Designing a nanobody against Onchocerca volvulus glutathione S-transferase 1

The C-terminal domain of Onchocerca volvulus glutathione S-transferase 1 posed a problem of mixed chemistry: its largely helical site interspersed oily side chains, which favor burial, with polar and charged groups, which are costly to remove from water. All structures and binding effects described here were computed, not measured.

Target sequence: NDWEEAKIMAVVLNIDELFQKLIPWTHEKNTTKKAELFRNLSESDVMPFLGRYEKFLKESTTGHIVGNKVSVADLTVFNMLMTLDDEVKLEEYPQLASFVNKIGQMPGIKEWIKKRPKTYF

Starting nanobody, the first baseline: QVQLQESGGGLVQPGSSLRLSCAASGFDFDFLYEAWVRQAPGKGPEWVSSINTIIGKPWYATSVKGRFSISRDNPSKTLYLQMNSLRPEDSAVYYCARSPFFFLLRGGGYRGQGTQVTVSS

In silico complex, binder last:
């Protein structure tokens, strides 16, 4: 419905803003500078993102970001968590950890993760 | 099997324009994140521009903002990069990159063989 579509778009827009701030970090090849770029974003952007969606999932009755079934909002949050990868210890965020496992085990997504091409971006 | 084909590169004079195209074939899913990345001789890959196909919002590296324009033809799913006011420092192999998820920043997206753009007086 239109309300759910608006919520989905808000999540996509919110995550896209974080994505754009992370671009310099992802492309940096100097390990010292790369670590500094991430550190600068951690407290201001990454940790608030983690806390926001951890709380959201904790309060959710469906286990989905919007509505009661998988949507692009779920995929967008999942994708950001996979982008952050080892820089974040999800053990401190049990709802996000459960969410990542749930989404990652879906048949289409699970197979794509196994088959995805390796690229340098 | 997904294949991406970049085209439209060439040898041009400074101040010229070129339009790069990226065609996709062999896919049974939508690409959610699409980008242009370039690599000059002796340098690592440099992100140029991206578009989130859900929100349609383009993003540009500072070095090309105001001169380059990313766009997409939704029916054909062809990605374009309009490059205006070309400079010698824009000389590079240009790759398009696409992913069914927003994994592109950490690898896992598809890319083609690239198209050479050379700007020389």
């Amino acid at each position: 419905n239109d309300w759910e579509e608006a919520k989905i778009m808000a999540v996509v827009l919110n995550i896209d803003e974080l994505f754009q701030k992370l671009i310099p970090w992802t492309h940096e090849k100097n390990t010292t500078k790369k670590a500094e770029l991430f550190r600068n974003l951690s407290e201001s952007d990454v940790m608030p993102f983690l806390g926001r969606y951890e709380k959201f999932l904790k309060e959710s009755t469906t286990g989905h970001i919007v509505g009661n079934k998988v949507s692009v909002a779920d995929l967008t949050v999942f994708n950001m968590l996979m982008t952050l990868d080892d820089e974040v210890k999800l053990e401190e965020y049990p709802q996000l950890a459960s969410f990542v496992n749930k989404i990652g085990q879906m048949p289409g997504i699970k197979e794509w993760i196994k088959k995805r091409p390796k690229t340098y971006f | 099997q997904v294949q991406l084909q970049e085209s439209g590169g060439g040898l041009v004079q400074p101040g010229s324009s070129l339009r790069l195209s990226c065609a996709a074939s062999g896919f049974d899913f939508d690409f959610l994140y699409e980008a242009w990345v370039r690599q000059a001789p002796g340098k690592g890959p440099e992100w140029v521009s991206s578009i989130n196909t859900i929100i349609g919002k383009p993003w540009y590296a500072t070095s090309v903002k105001g001169r380059f324009s990313i766009s997409r033809d939704n029916p054909s799913k062809t990605l374009y990069l309009q490059m205006n006011s070309l400079r010698p420092e824009d000389s590079a192999v240009y790759y398009c990159a696409r992913s069914p998820f927003f994994f592109l920043l950490r690898g896992g997206g598809y890319r083609g063989q690239g198209t050479q753009v050379t700007v020389s007086s």

All swaps were in the binder. Residues were numbered sequentially along each chain, without an antibody scheme.

Trial 1. Swapping leucine 32 to aspartate (CDR1) with phenylalanine 102 to methionine, leucine 105 to proline and glycine 109 to glutamate (CDR3) was predicted to leave the nanobody less able to bind. Binder Leu105 had rested against target Phe19, Thr26 and Thr83. Losing that packing may have mattered, but no reliable pose emerged.

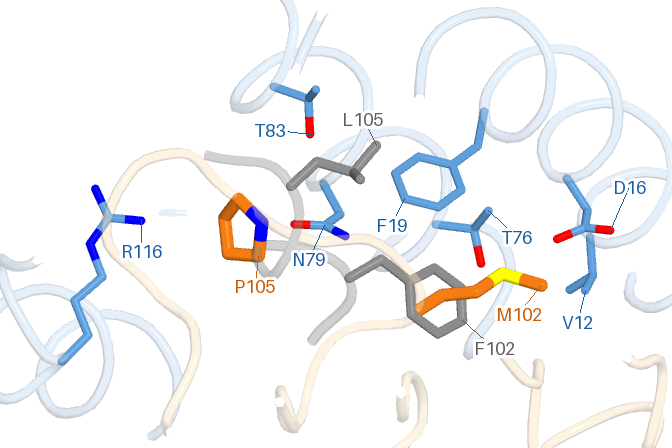
Phenylalanine 102 to methionine and leucine 105 to proline (old side chains gray, new orange), with target Phe19, Asn79 and Thr83 (blue). Throughout, dashed lines are the polar contacts of just the one model drawn; the text counts only contacts that most of the models share.

Trial 2. With isoleucine 55 to threonine, lysine 57 to threonine and proline 58 to threonine (CDR2), plus phenylalanine 103 to leucine (CDR3), the modelled interaction was greatly reinforced. Binder Thr55, Thr57 and the unchanged Asn52 gained hydrogen bonds to target Asp16, while Thr55 still touched target Val12 and Leu13. Binder Leu103 kept the backbone bond to target Asn79 and reached target Phe19. Small hydroxyl groups probably suited the carboxylate, though no swap was isolated. This became the baseline.

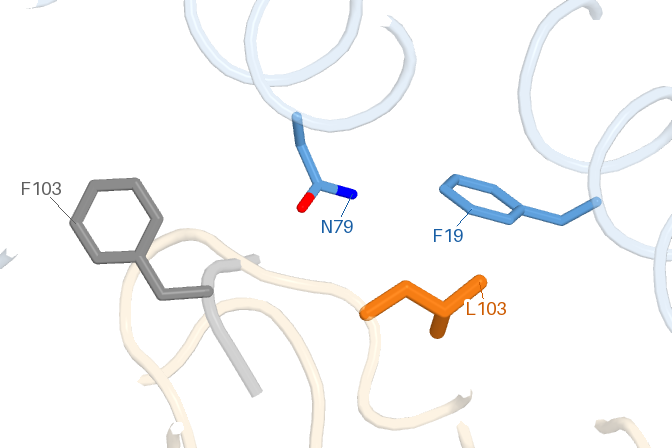
Phenylalanine 103 to leucine, with target Phe19 and Asn79.

Trial 3. The complex carrying threonine 58 to proline, leucine 103 to phenylalanine, arginine 106 to phenylalanine and glycine 109 to glutamate was computed to hold far less tightly than the baseline. In CDR3, positions 103, 106 and 109 lost hydrogen bonds to target Asn79, Thr83 and Thr119, respectively. New packing against target Pro117 and Trp112 apparently could not compensate.

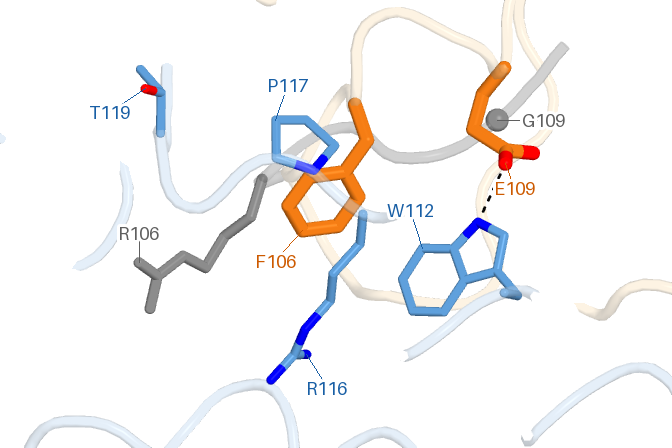
Arginine 106 to phenylalanine and glycine 109 to glutamate, with target Trp112, Pro117 and Thr119.

Trial 4. With proline 100 to leucine, phenylalanine 102 to tyrosine, leucine 103 to isoleucine and glycine 109 to alanine, predicted binding was much looser. The pose shifted, and binder residue 102 left target Met82, Trp112 and Ile113 to hydrogen-bond with target Asp16. Its added hydroxyl may have fitted poorly in the original, largely nonpolar setting.

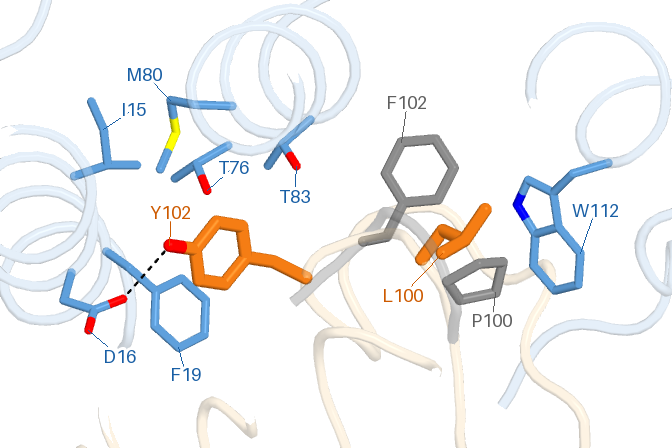
Phenylalanine 102 to tyrosine and proline 100 to leucine, with target Asp16, Phe19 and Trp112.

Trial 5. Relative to the baseline, tyrosine 33 to glutamine, asparagine 52 to arginine, phenylalanine 102 to threonine and leucine 105 to serine sharply weakened the modelled association. No dependable pose was found. Small polar residues probably could not replace binder Phe102 against target Trp112, or binder Leu105 against target Phe19 and Ile23.

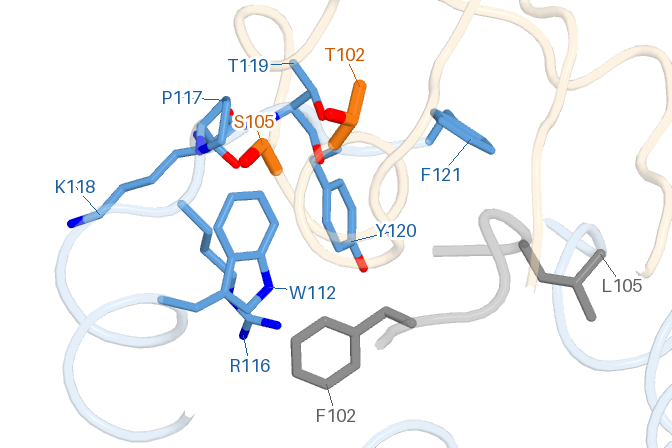
Phenylalanine 102 to threonine and leucine 105 to serine, overlaid on the baseline pose, with target Trp112 and Phe121.

Trial 6. Swapping tyrosine 33 to asparagine, phenylalanine 101 to leucine and tyrosine 110 to glutamine was expected to leave the nanobody far less able to bind. Binder Phe101 and Tyr110 had both leaned on target Trp112. Removing their rings plausibly cost aromatic packing, although the variant's placement was uncertain.

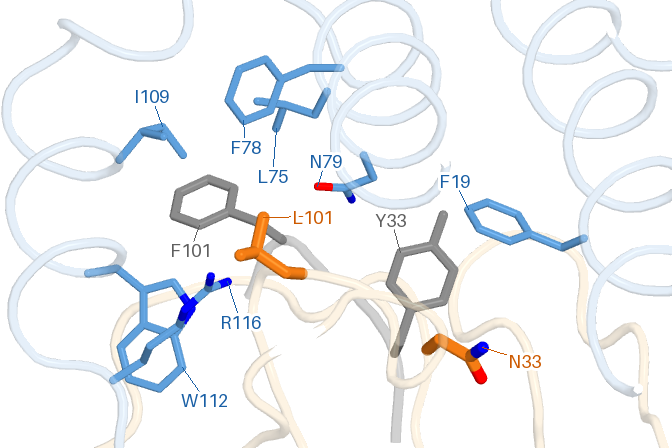
Phenylalanine 101 to leucine and tyrosine 33 to asparagine, with target Phe19, Ile109 and Trp112.

Trial 7. With isoleucine 54 to valine, arginine 106 to phenylalanine, glycine 108 to tyrosine and tyrosine 110 to histidine, the computed interaction was severely undermined. Binder Val54 and His110 kept their predecessors' contacts, but positions 106 and 108 lost hydrogen bonds to target Thr83 and Thr119. Glycine may have allowed a backbone shape that tyrosine resisted.

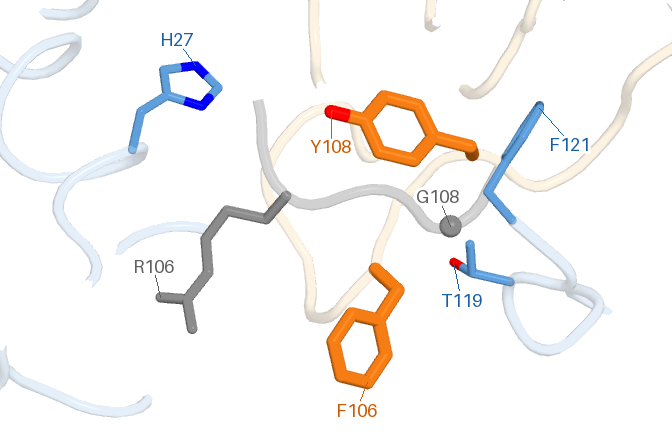
Arginine 106 to phenylalanine and glycine 108 to tyrosine, with target His27, Thr119 and Phe121.

Trial 8. The complex carrying threonine 57 to tyrosine, phenylalanine 101 to methionine and glycine 109 to leucine was predicted to be much looser than the baseline. Its geometry remained unresolved. Added bulk may have broken the hydrogen bonds from binder Thr57 to target Asp16 and from binder Gly109 to target Thr119.

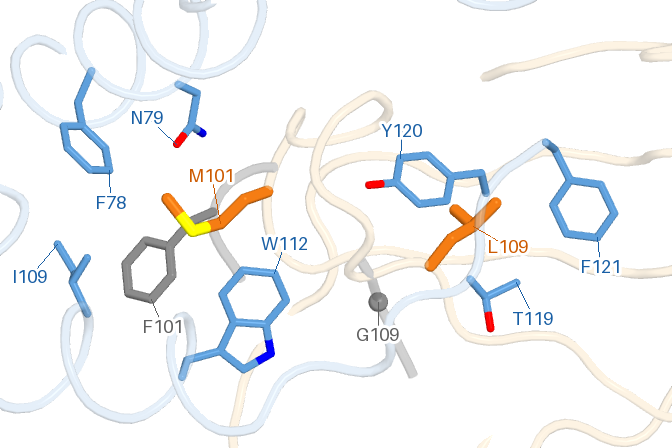
Phenylalanine 101 to methionine and glycine 109 to leucine, with target Ile109, Trp112 and Thr119.

Trial 9. For threonine 57 to arginine, leucine 105 to lysine and glycine 109 to methionine, the prediction was far weaker binding. The variant could not be placed reliably. Lysine's charge presumably suited target Phe19 and Ile23 less well than leucine's hydrocarbon had.

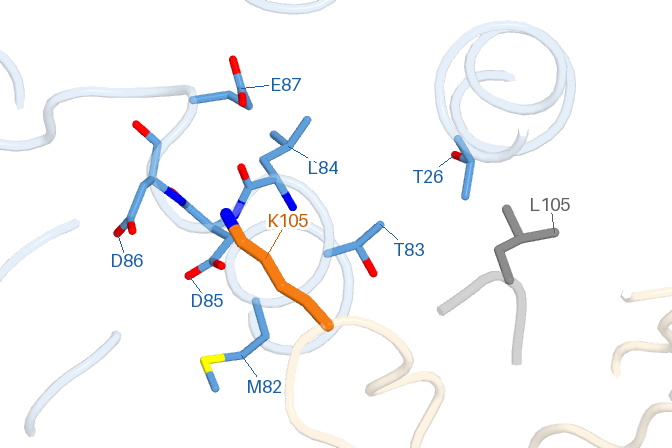
Leucine 105 to lysine, overlaid on the baseline pose, with target Thr26, Thr83 and Asp85.

Trial 10. Relative to the baseline, leucine 32 to glutamate, tyrosine 33 to phenylalanine, proline 100 to threonine and leucine 104 to phenylalanine greatly weakened the computed association. Binder Leu32 had contacted target Val72, and binder Pro100 target Trp112. Polar replacements may have spoiled this packing, but without a trustworthy pose the cause stayed open.

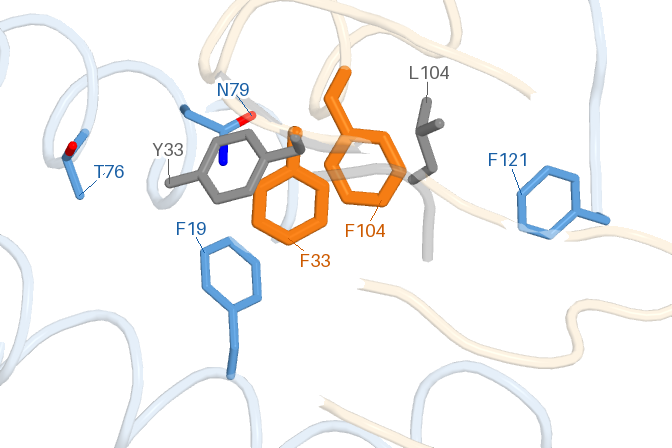
Leucine 104 to phenylalanine and tyrosine 33 to phenylalanine, overlaid on the baseline pose, with target Phe19 and Phe121.

Trial 11. Swapping threonine 55 to isoleucine, threonine 58 to proline and leucine 105 to proline was predicted to leave the nanobody much less able to bind. Binder Ile55 touched target Asp16 but lacked a hydroxyl to bond with it. Binder residue 105 exchanged target Phe19, Ile23 and Thr26 for His27 and Tyr120. A new salt bridge from binder Arg106 to target Asp86 apparently fell short of compensating.

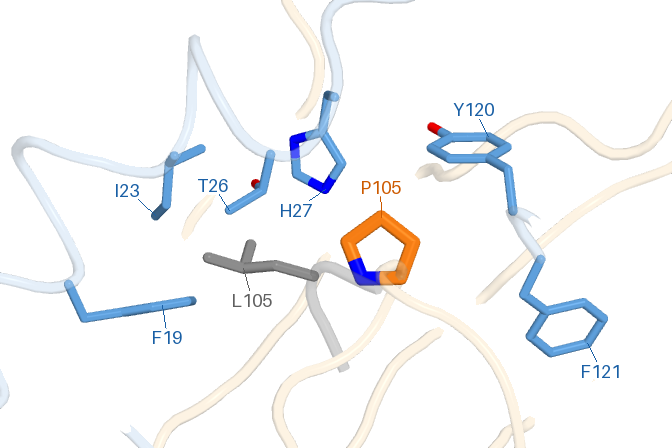
Leucine 105 to proline, with target Phe19, Ile23, His27 and Tyr120.

Trial 12. With threonine 58 to valine, serine 99 to asparagine and leucine 105 to tyrosine, the modelled interaction was badly undermined. Binder Asn99 settled against target Trp112, but binder Tyr105 lost target Phe19 and Ile23, and backbone bonds to target Thr119 were lost. The larger ring may have displaced CDR3.

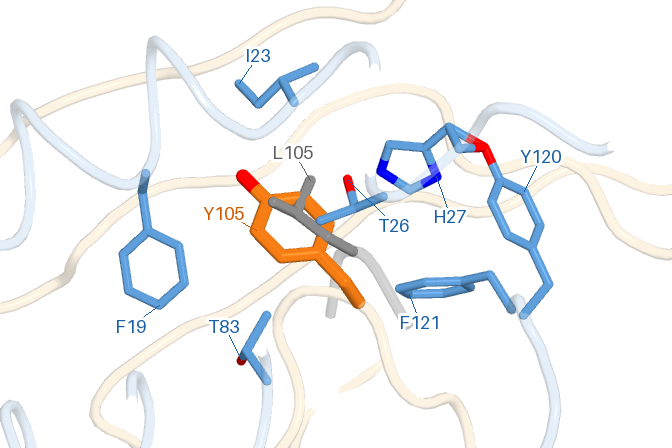
Leucine 105 to tyrosine, with target Phe19, Ile23 and Thr26.

Trial 13. The complex carrying asparagine 52 to leucine, threonine 55 to asparagine, phenylalanine 102 to valine and glycine 109 to arginine was computed to hold far less tightly than the baseline. The nanobody sat differently, its Arg109 bonding to target His27 and Phe121. Binder positions 52 and 55 released target Asp16, and Val102 lost the packing around target Trp112, probably outweighing those gains.

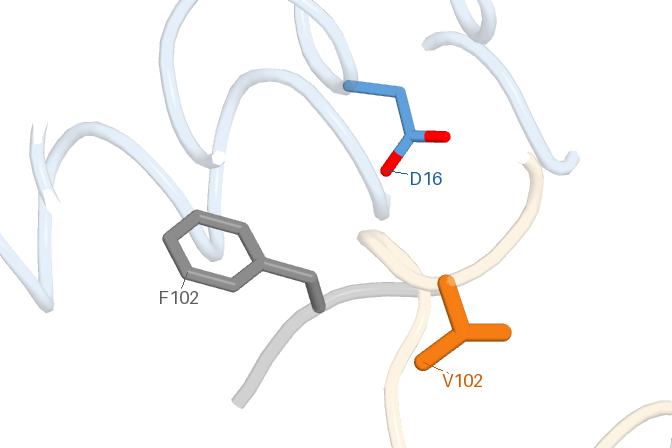
Phenylalanine 102 to valine, with target Asp16.

Trial 14. With aspartate 30 to leucine and leucine 32 to aspartate (CDR1), plus isoleucine 54 to phenylalanine (CDR2), predicted binding was tighter. Where isoleucine had only grazed the surface, binder Phe54 covered target Ile8, Met9, Val12 and Val72. Binder Leu30 and Asp32 made no lasting contact, but neighboring Phe31 took over packing on target Val72, and binder Tyr33 hydrogen-bonded to target Asp16. Fuller coverage of the oily patch probably helped, though the swaps were not separated. This became the baseline.

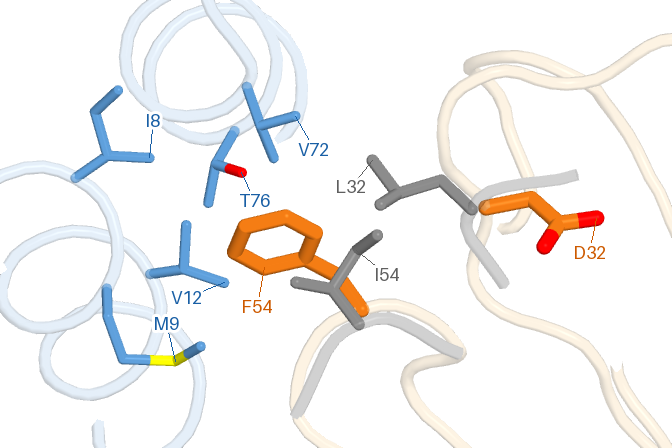
Isoleucine 54 to phenylalanine and leucine 32 to aspartate, with target Ile8, Met9, Val12 and Val72.

Trial 15. Relative to the baseline, tyrosine 33 to asparagine, serine 50 to glycine, arginine 106 to proline and tyrosine 110 to valine sharply weakened the predicted association. No credible pose remained. Binder Arg106 had formed salt bridges with target Asp85, Asp86 and Glu87, which proline could not make, and the shorter binder Asn33 may have missed target Asp16.

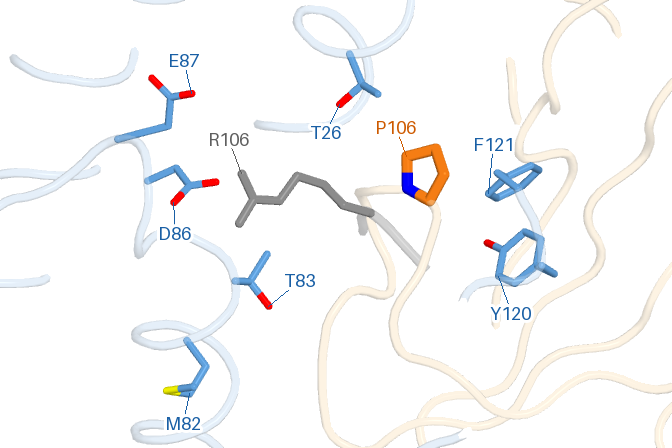
Arginine 106 to proline, with target Thr83, Asp86 and Glu87.

Trial 16. Swapping threonine 57 to isoleucine, leucine 104 to asparagine and arginine 106 to serine was expected to leave the nanobody far less able to bind. Binder Ile57 met target Asp16 without a hydrogen bond, binder Asn104 lost target Met82, Thr83 and Arg116, and binder Ser106 forfeited the salt bridges. Polar, oily and charged pairings all disappeared, so any could have contributed.

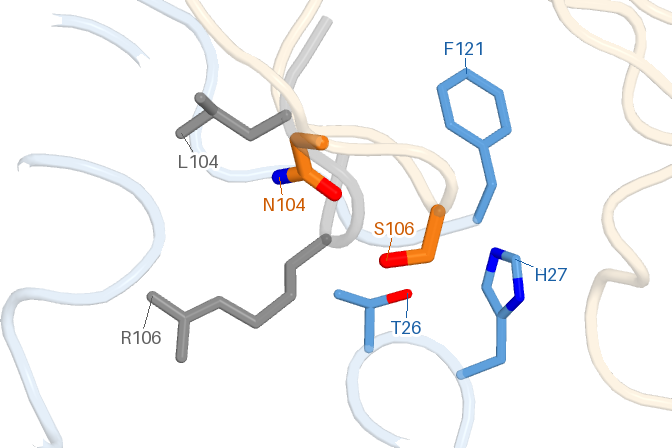
Arginine 106 to serine and leucine 104 to asparagine, with target Thr26, His27 and Phe121.

The best design came from trial 14, retained the swaps of trial 2, and was predicted to bind far better than the starting nanobody.

Final sequence: QVQLQESGGGLVQPGSSLRLSCAASGFDFLFDYEAWVRQAPGKGPEWVSSINTFTGTTWYATSVKGRFSISRDNPSKTLYLQMNSLRPEDSAVYYCARSPFFLLLRGGGYRGQGTQVTVSS

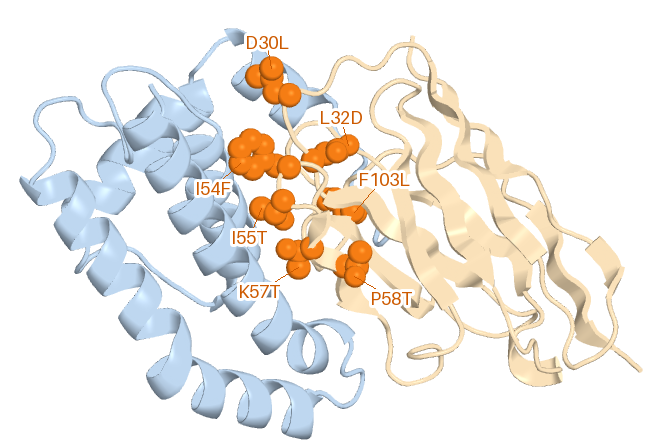
The final complex, with the target pale blue, the binder pale orange and side chains that differ from the start as orange spheres.

Although the swaps were always grouped, the predictions favored a consistent pattern. Target Asp16 was best served by neutral hydrogen-bond donors: binder Tyr33, Asn52, Thr55 and Thr57. Oily surfaces called for binder Phe54 near target Met9 and Val12, binder Leu105 on target Phe19, binder Leu104 on target Met82, and binder Pro100, Phe101, Phe102 and Tyr110 around target Trp112. Binder Arg106 matched the target's acidic stretch from Asp85 to Glu87, while binder Gly108 and Gly109 probably let CDR3 approach target Thr119. The predictions disfavored designs that stripped donors from around target Asp16, removed that arginine or the rings around target Trp112, enlarged those glycines, or put proline, tyrosine, serine or lysine at binder position 105.